# Fitting a minibinder to shikimate kinase

The site considered here, on shikimate kinase from Gammaproteobacteria, mixes nonpolar side chains with charged ones. A binder must cover the greasy surface while giving any charge it shields from water a suitable partner. The candidate is a helical minibinder of 66 residues.

Target sequence: MAYRTKKPLVVLVGPMGAGKTTIGKLLAAELSYEFVDSDKEIERRSGADIPWIFDVEGEEGFRNREVAVIRDLSTESDVVLATGGGALIRQENRDHLTRNGYIVYLNTSVDQQFTRTHKDKNRPLLQGDSDPMTVLTELMKVRDPIYREVADFVVDTNKKSLRFIVKSIVNALEQSDSISAEEK

Starting binder sequence: SLEELKKILSNLQDIDSRLEKIFKKLEEEGKPENEEIIKEIDRLIDEVEVAIADVKLTIRKIEKAQ

Folding the sequences together gives this model.
């Protein structure tokens, strides 16, 4: 099944552990779109993993690289773009992504975020001495309003199968005329 | 190879279909003692479908480069 779309960029935003990569791949396969992960693109361009970038350049350096990558990716067509959990902190990223993309907020509880992330060393903001649940809670206090501000669609991912979440996103895209199923 | 990936895809799709049938049967029976098994099968279906998506996306990349 091939889909035609009126906004050829679908953007997944949400906290670390929301399933942006996993849901993004499922969605891209369903839509016959390409899948791109902005964090992986940052790593590819820099030749270094994210923890190294944080260690050497700090969060500010990472955010500068993120802005450049998102600016470029926001012009893509027929792409599902998964973004990092802090991608919307910079106003530039919000502006670039809202101009061209249909933005889906994967709303995920802190408990589920923790379950999915507690062993992942690729998440520098969780590697300090602080309690991970406290860190995730405080990050969400800042980030949830930002995600909601830019989102065209909010989907609750808690205790739902990935299949259900993907179907919800596809339905929202169709109802918004962002995609149309080619003749079934 | 592309041929091997397509064979893997077909096998995964068969596994997915078989799991879906078991899932539906257990849900229709509605027995409380099957609740934990149903949750496990639901999770396995998700895992299989992610693998299917990964293979589909890889096949698409290879075909586009040709």
């Amino acid at each position: 099944m091939a889909y035609r779309t009126k906004k050829p960029l679908v953007v997944l935003v949400g906290p670390m552990g929301a399933g942006k990569t996993t849901i993004g791949k499922l969605l891209a396969a369903e839509l016959s779109y390409e899948f791109v992960d902005s964090d992986k693109e940052i790593e590819r361009r820099s030749g270094a993993d994210i923890p190294w970038i944080f260690d050497v350049e700090g969060e500010e350096g990472f955010r500068n690289r993120e802005v450049a990558v998102i600016r470029d990716l926001s012009t893509e067509s027929d792409v599902v773009l998964a973004t990092g959990g802090g991608a919307l902190i910079r106003q530039e990223n919000r502006d670039h992504l809202t101009r061209n993309g249909y933005i889906v907020y994967l709303n995920t509880s802190v408990d589920q975020q923790f379950t999915r992330t507690h062993k992942d060393k690729n998440r520098p903001l969780l590697q300090g001495d602080s309690d991970p649940m406290t860190v995730l809670t405080e990050l969400m206090k800042v980030r949830d309003p930002i995600y909601r501000e830019v989102a065209d669609f909010v989907v609750d991912t808690n205790k739902k199968s990935l299949r259900f979440i993907v179907k919800s996103i596809v339905n929202a895209l169709e109802q918004s005329d962002s995609i149309s199923a080619e003749e079934k | 190879s592309l041929e091997e990936l397509k064979k893997i895809l077909s096998n995964l799709q068969d596994i997915d279909s078989r799991l879906e049938k078991i899932f539906k049967k257990l849900e229709e029976e509605g027995k409380p003692e099957n609740e934990e098994i149903i949750k496990e099968i639901d999770r396995l279906i998700d895992e299989v479908e992610v693998a299917i998506a990964d293979v589909k996306l890889t096949i698409r990349k290879i075909e586009k480069a040709q």

All structures and changes in binding described here are predicted by computation, not measured.

The binder meets the target mainly through its second helix. Binder residues V50, A53 and L57 lie against the target helix carrying T22, K25, L26 and A28. On one side, binder E20, D42 and D46 form salt bridges with target R163, and on the other, binder K64 pairs with target E34. Each step makes one replacement in the running best, which at first is the starting binder.

## Step 1: V50T

Binder V50, in the second helix, rests against target T22 and L26. Binding-wise, the V50T variant is predicted to be severely impaired. No reliable pose emerges, so its contacts are uncertain. Threonine is about the size of valine but trades a methyl group for a hydroxyl, which is probably costly to bury beside a leucine. V50 stays.

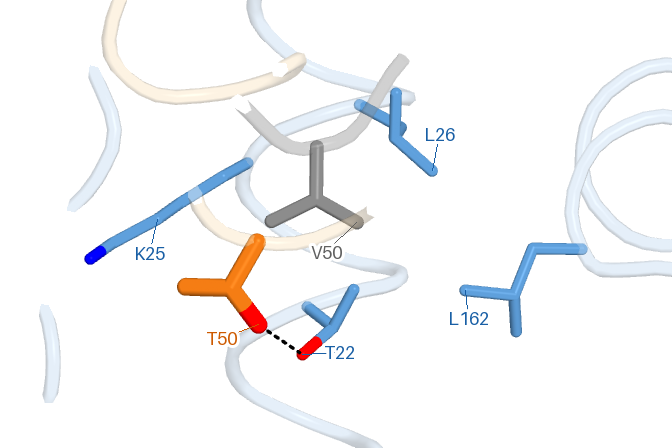
V50T is shown with target T22, K25, L26 and L162, with the old side chain in gray, the new one in orange and the target's residues in blue. Dashes in these pictures mark polar contacts in a single prediction; the text counts only contacts that most of the models share.

## Step 2: D54W

One turn along the helix, binder D54 forms a salt bridge with target K25. Think of D54W as a large downgrade to predicted binding. The variant cannot be placed on the target with confidence. Tryptophan removes a charge and adds considerable bulk, and either could be responsible. D54 is kept.

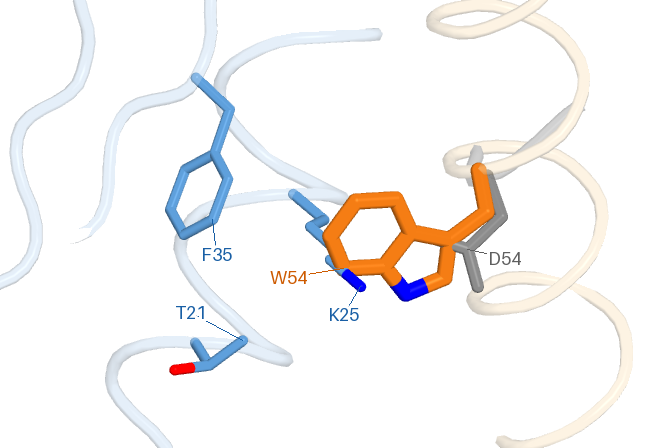
D54W, laid onto the earlier design's pose, is shown with target T21, K25 and F35.

## Step 3: L57M

Binder L57 lies against target K25 and A28. If L57M is made, the binder is expected to bind the target far worse. Again there is no trustworthy pose to inspect. Methionine is also nonpolar, so leucine's branched, less flexible shape may be what suits this spot. The replacement is dropped.

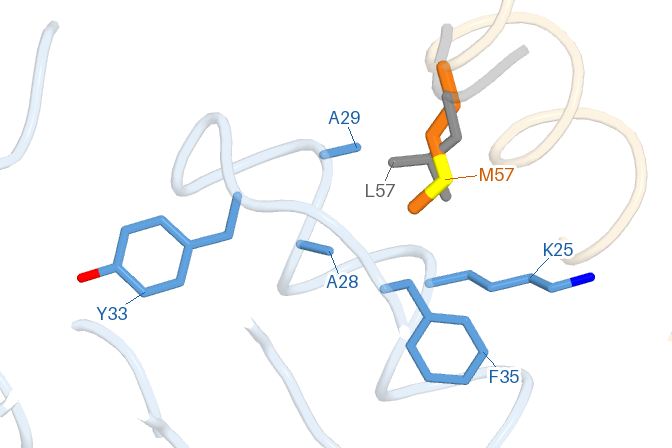
L57M is shown with target K25, A28, A29, Y33 and F35.

## Step 4: A53E

The methyl group of binder A53 touches target L26. Binding-wise, the A53E variant is modelled as greatly impaired. Its placement is uncertain, but a plausible cause is that glutamate brings both extra length and a charge into a close nonpolar contact. The starting binder remains the running best.

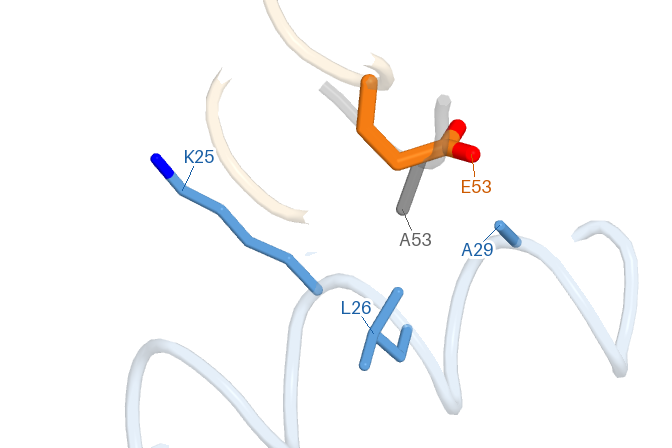
A53E is shown with target K25, L26 and A29.

## Step 5: E49Y

Binder E49, in the second helix, leans on target R163 without forming a salt bridge. Think of E49Y as an upgrade to predicted binding. The tyrosine keeps that contact and also reaches target L26, L162 and V166. Its ring probably helps by covering nonpolar surface across two target helices.

Elsewhere, binder D16 pairs with target R163, and binder K56 and L57 meet target A29. Binder D42 and I45 loosen their hold on target R163, and binder D46 leaves target S161. E49Y is carried forward.

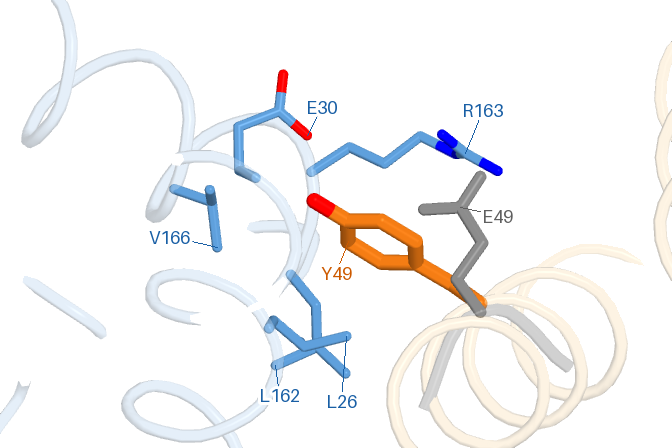
E49Y is shown with target L26, E30, L162, R163 and V166.

## Step 6: I45L

In the running best, binder I45 only grazes target R163. If I45L is made, the binder is predicted to bind the target better. Leucine settles against that arginine, binder D42 gains a salt bridge and a backbone hydrogen bond with it, and binder D46 again touches target S161. The salt bridges from binder D16 to target R163 and from binder D54 to target K25 are lost.

Moving the side chain's branch one carbon outward may let the arginine sit more snugly among the second helix's acids. The running best now carries E49Y and I45L.

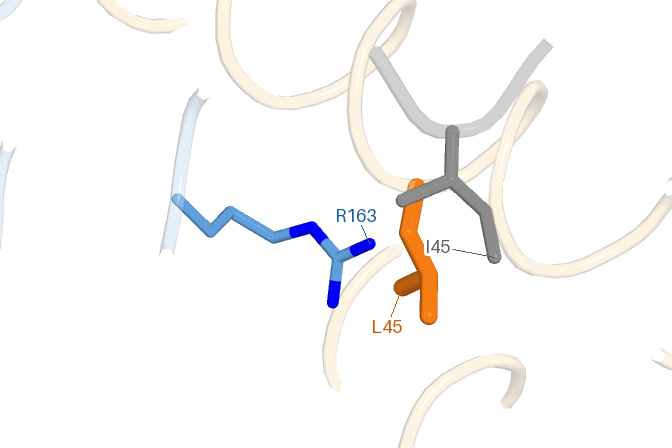
I45L is shown with target R163.

## Step 7: D46Y

Binder D46 touches target S161 and L162, hydrogen-bonds to the backbone of target L162 and R163, and pairs with the arginine's charge. Binding-wise, the D46Y variant is predicted to be badly impaired. Tyrosine retains only the contact with target L162. Binder D42 and L45 also lose target R163, although binder D16 gains a salt bridge to it. A small carboxylate suits the exposed backbone NH groups at the start of a helix, and the ring probably cannot stand in for it. D46 stays.

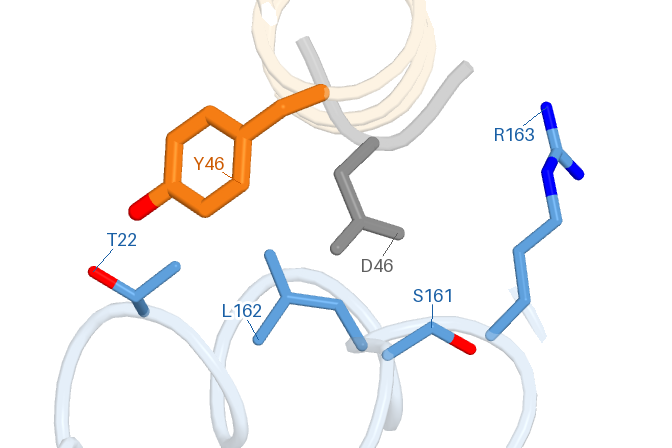
D46Y is shown with target T22, S161, L162 and R163.

## Step 8: K31A

Binder K31 sits in a loop and has no lasting contact with the target. Think of K31A as a roughly neutral replacement for predicted binding. Alanine makes no lasting contact either, which likely explains the indifference. The running best keeps K31.

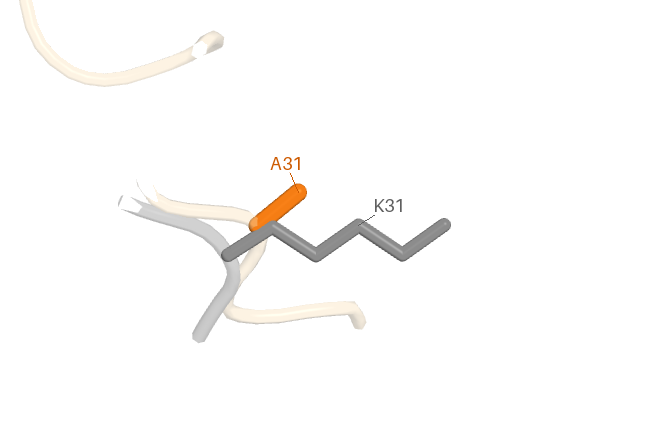
K31A is shown, with no target residue near enough to be drawn.

## Step 9: L45M

Binder L45 rests against target R163. If L45M is made, the binder is expected to bind much more weakly. Methionine only brushes the arginine, which loses its bonds to binder D42 and its backbone hydrogen bond to binder D46, while gaining a salt bridge to binder D16. Since isoleucine and methionine both trail leucine, shape seems to matter here beyond nonpolar character. L45 is retained.

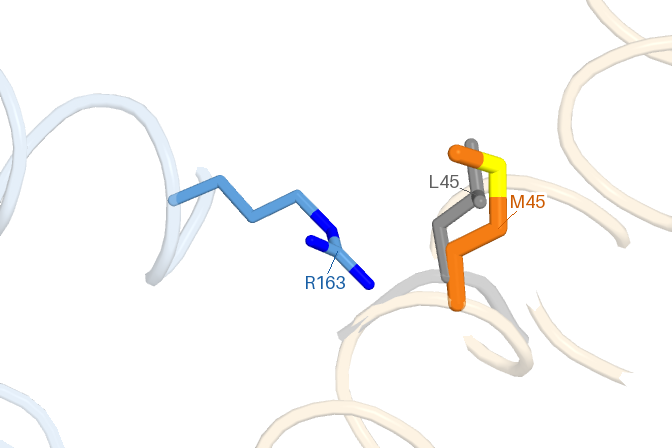
L45M is shown with target R163.

## Step 10: A53Y

Binder A53 still contacts target L26 alone. Binding-wise, the A53Y variant is computed to be strongly impaired. Tyrosine touches target K25, L26 and A29, but those residues lose their contacts with binder L57, V50 and K56, respectively. The ring may wedge the helices apart. Together with A53E, this suggests that the position has room only for a small side chain, and A53 stays.

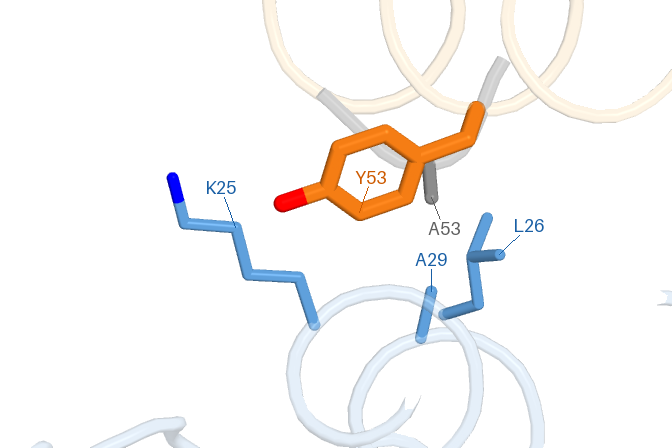
A53Y is shown with target K25, L26 and A29.

## Step 11: Y49L

In the running best, binder Y49 contacts target L26, L162, R163 and V166, and also touches and hydrogen-bonds to target E30. Think of Y49L as a major downgrade to modelled binding. Leucine reaches only target L26 and R163. Binder D46 loses its hydrogen bond to the backbone of target R163, while binder D54 regains target K25. Tyrosine's advantage probably lies in its broad ring, its hydroxyl or both, which this replacement cannot separate. Y49 is kept.

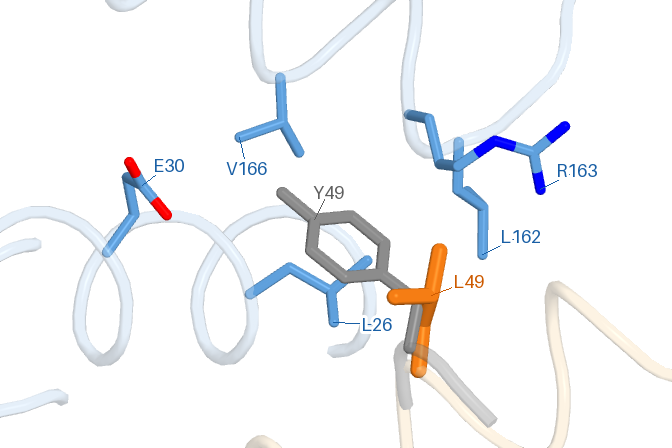
Y49L is shown with target L26, E30, L162, R163 and V166.

## Step 12: R60V

Binder R60, late in the second helix, lies against S32 in a target loop. If R60V is made, the binder is predicted to bind far worse. Valine makes no persistent contact with the target. It is probably too short to reach the loop, and its branching near the backbone is also less favorable in a helix. R60 remains.

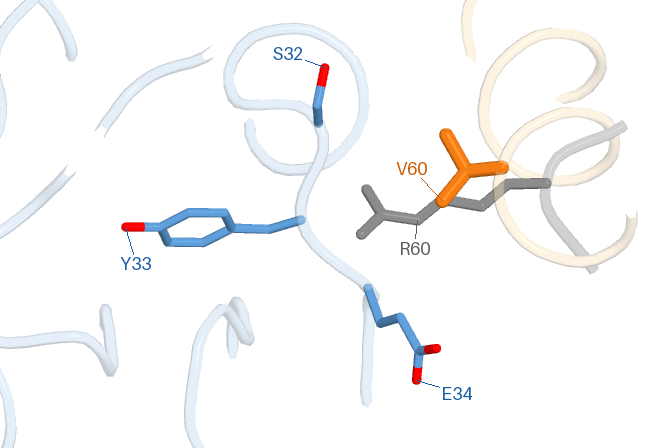
R60V is shown with target S32, Y33 and E34.

## Step 13: L57E

Binder L57 continues to cover target K25 and A28. Binding-wise, the L57E variant is predicted to be impaired. The glutamate sits near the like charge of target E34, while binder K56 loses target A29 and binder R60 loses target S32. Repulsion likely adds to the cost of giving up leucine's fit. The running best is unchanged.

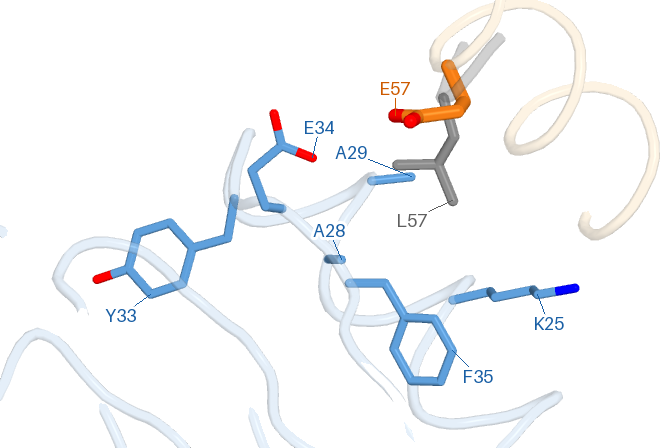
L57E is shown with target K25, A28, A29, Y33, E34 and F35.

## Step 14: R60F

Binder R60, touching target S32, now gives way to an aromatic residue. Think of R60F as about neutral for predicted binding. Phenylalanine rests against target E34 instead. Set beside the valine result, this suggests that reaching the target matters more here than carrying a positive charge. With no clear gain, R60 stays.

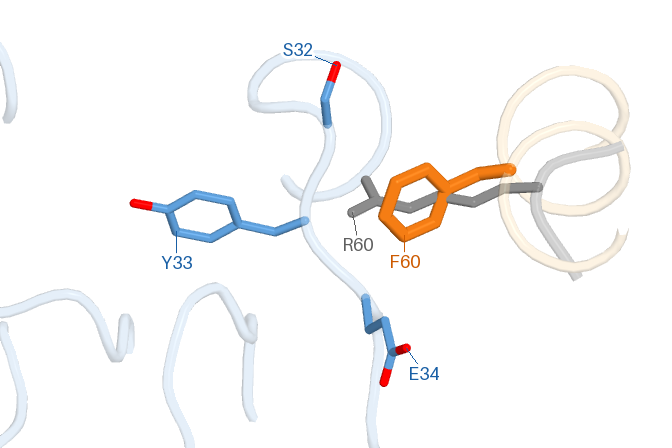
R60F is shown with target S32, Y33 and E34.

## Step 15: E20D

Binder E20 extends from the first helix to form a salt bridge with target R163. If E20D is made, the binder is expected to bind about equally well. The shorter aspartate has no stable contact with the target. The bridge may be dispensable because binder D42 and D46 already pair with the same arginine. The running best keeps E20.

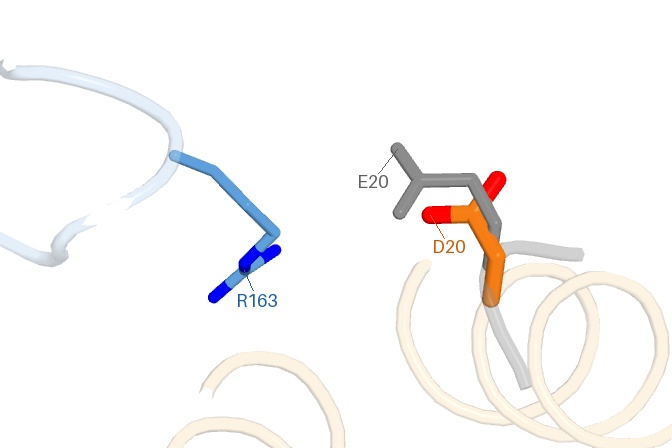
E20D is shown with target R163.

## Step 16: L57Y

Here a tyrosine replaces binder L57, the neighbor of target K25 and A28. Binding-wise, the L57Y variant is modelled as impaired. Despite its size, tyrosine finds no lasting contact, and binder K56 loses target A29. As with methionine and glutamate, the likely problem is a poorer fit than leucine's. L57 stays.

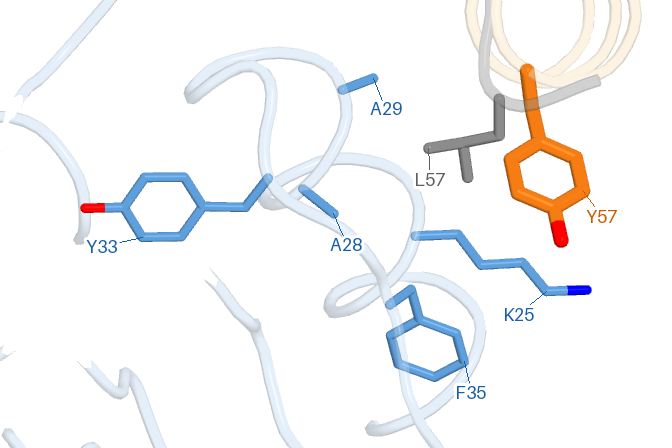
L57Y is shown with target K25, A28, A29, Y33 and F35.

## The resulting design

The best design overall is that of step 6, carrying E49Y and I45L. It is predicted to bind far better than the starting binder, and its interface is modelled with confidence.

Final binder sequence: SLEELKKILSNLQDIDSRLEKIFKKLEEEGKPENEEIIKEIDRLLDEVYVAIADVKLTIRKIEKAQ

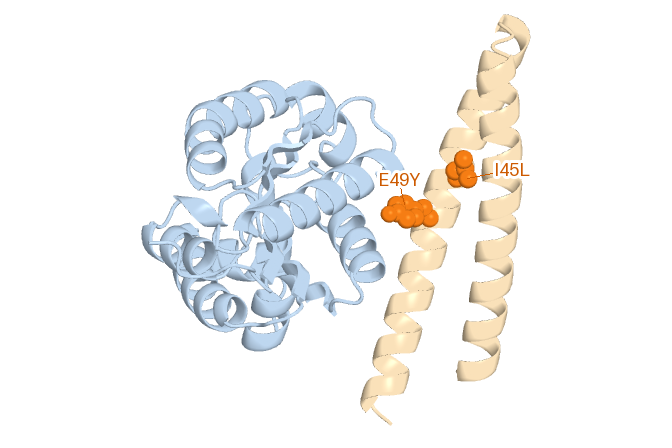
The whole final complex is shown with the target in pale blue, the binder in pale orange and the changed side chains, L45 and Y49, as orange spheres.

## What this target wants from a binder

The predictions favor an interface carried by the binder's second helix. At its center, tyrosine at position 49 spans target L26, L162 and V166 and hydrogen-bonds to target E30. Target R163 is best served by binder L45 alongside the acids D42 and D46, with D46 also engaging the target's backbone. Facing the target helix around L26, the favored binder residues are a nonpolar valine at 50, a small alanine at 53 and leucine at 57. Position 60 appears to need reach, which arginine or phenylalanine supplies, whereas the binder's loop residue K31 and the E20 salt bridge seem to matter little.

The predictions disfavor added polarity at binder position 50, bulk or charge at 53, an acid at 57, a short side chain at 60, and large rings in place of the aspartates at 46 and 54. Even methionine for leucine is predicted to cost much binding at 45 and 57, so nonpolar side chains should be chosen for their shape as well as their chemistry.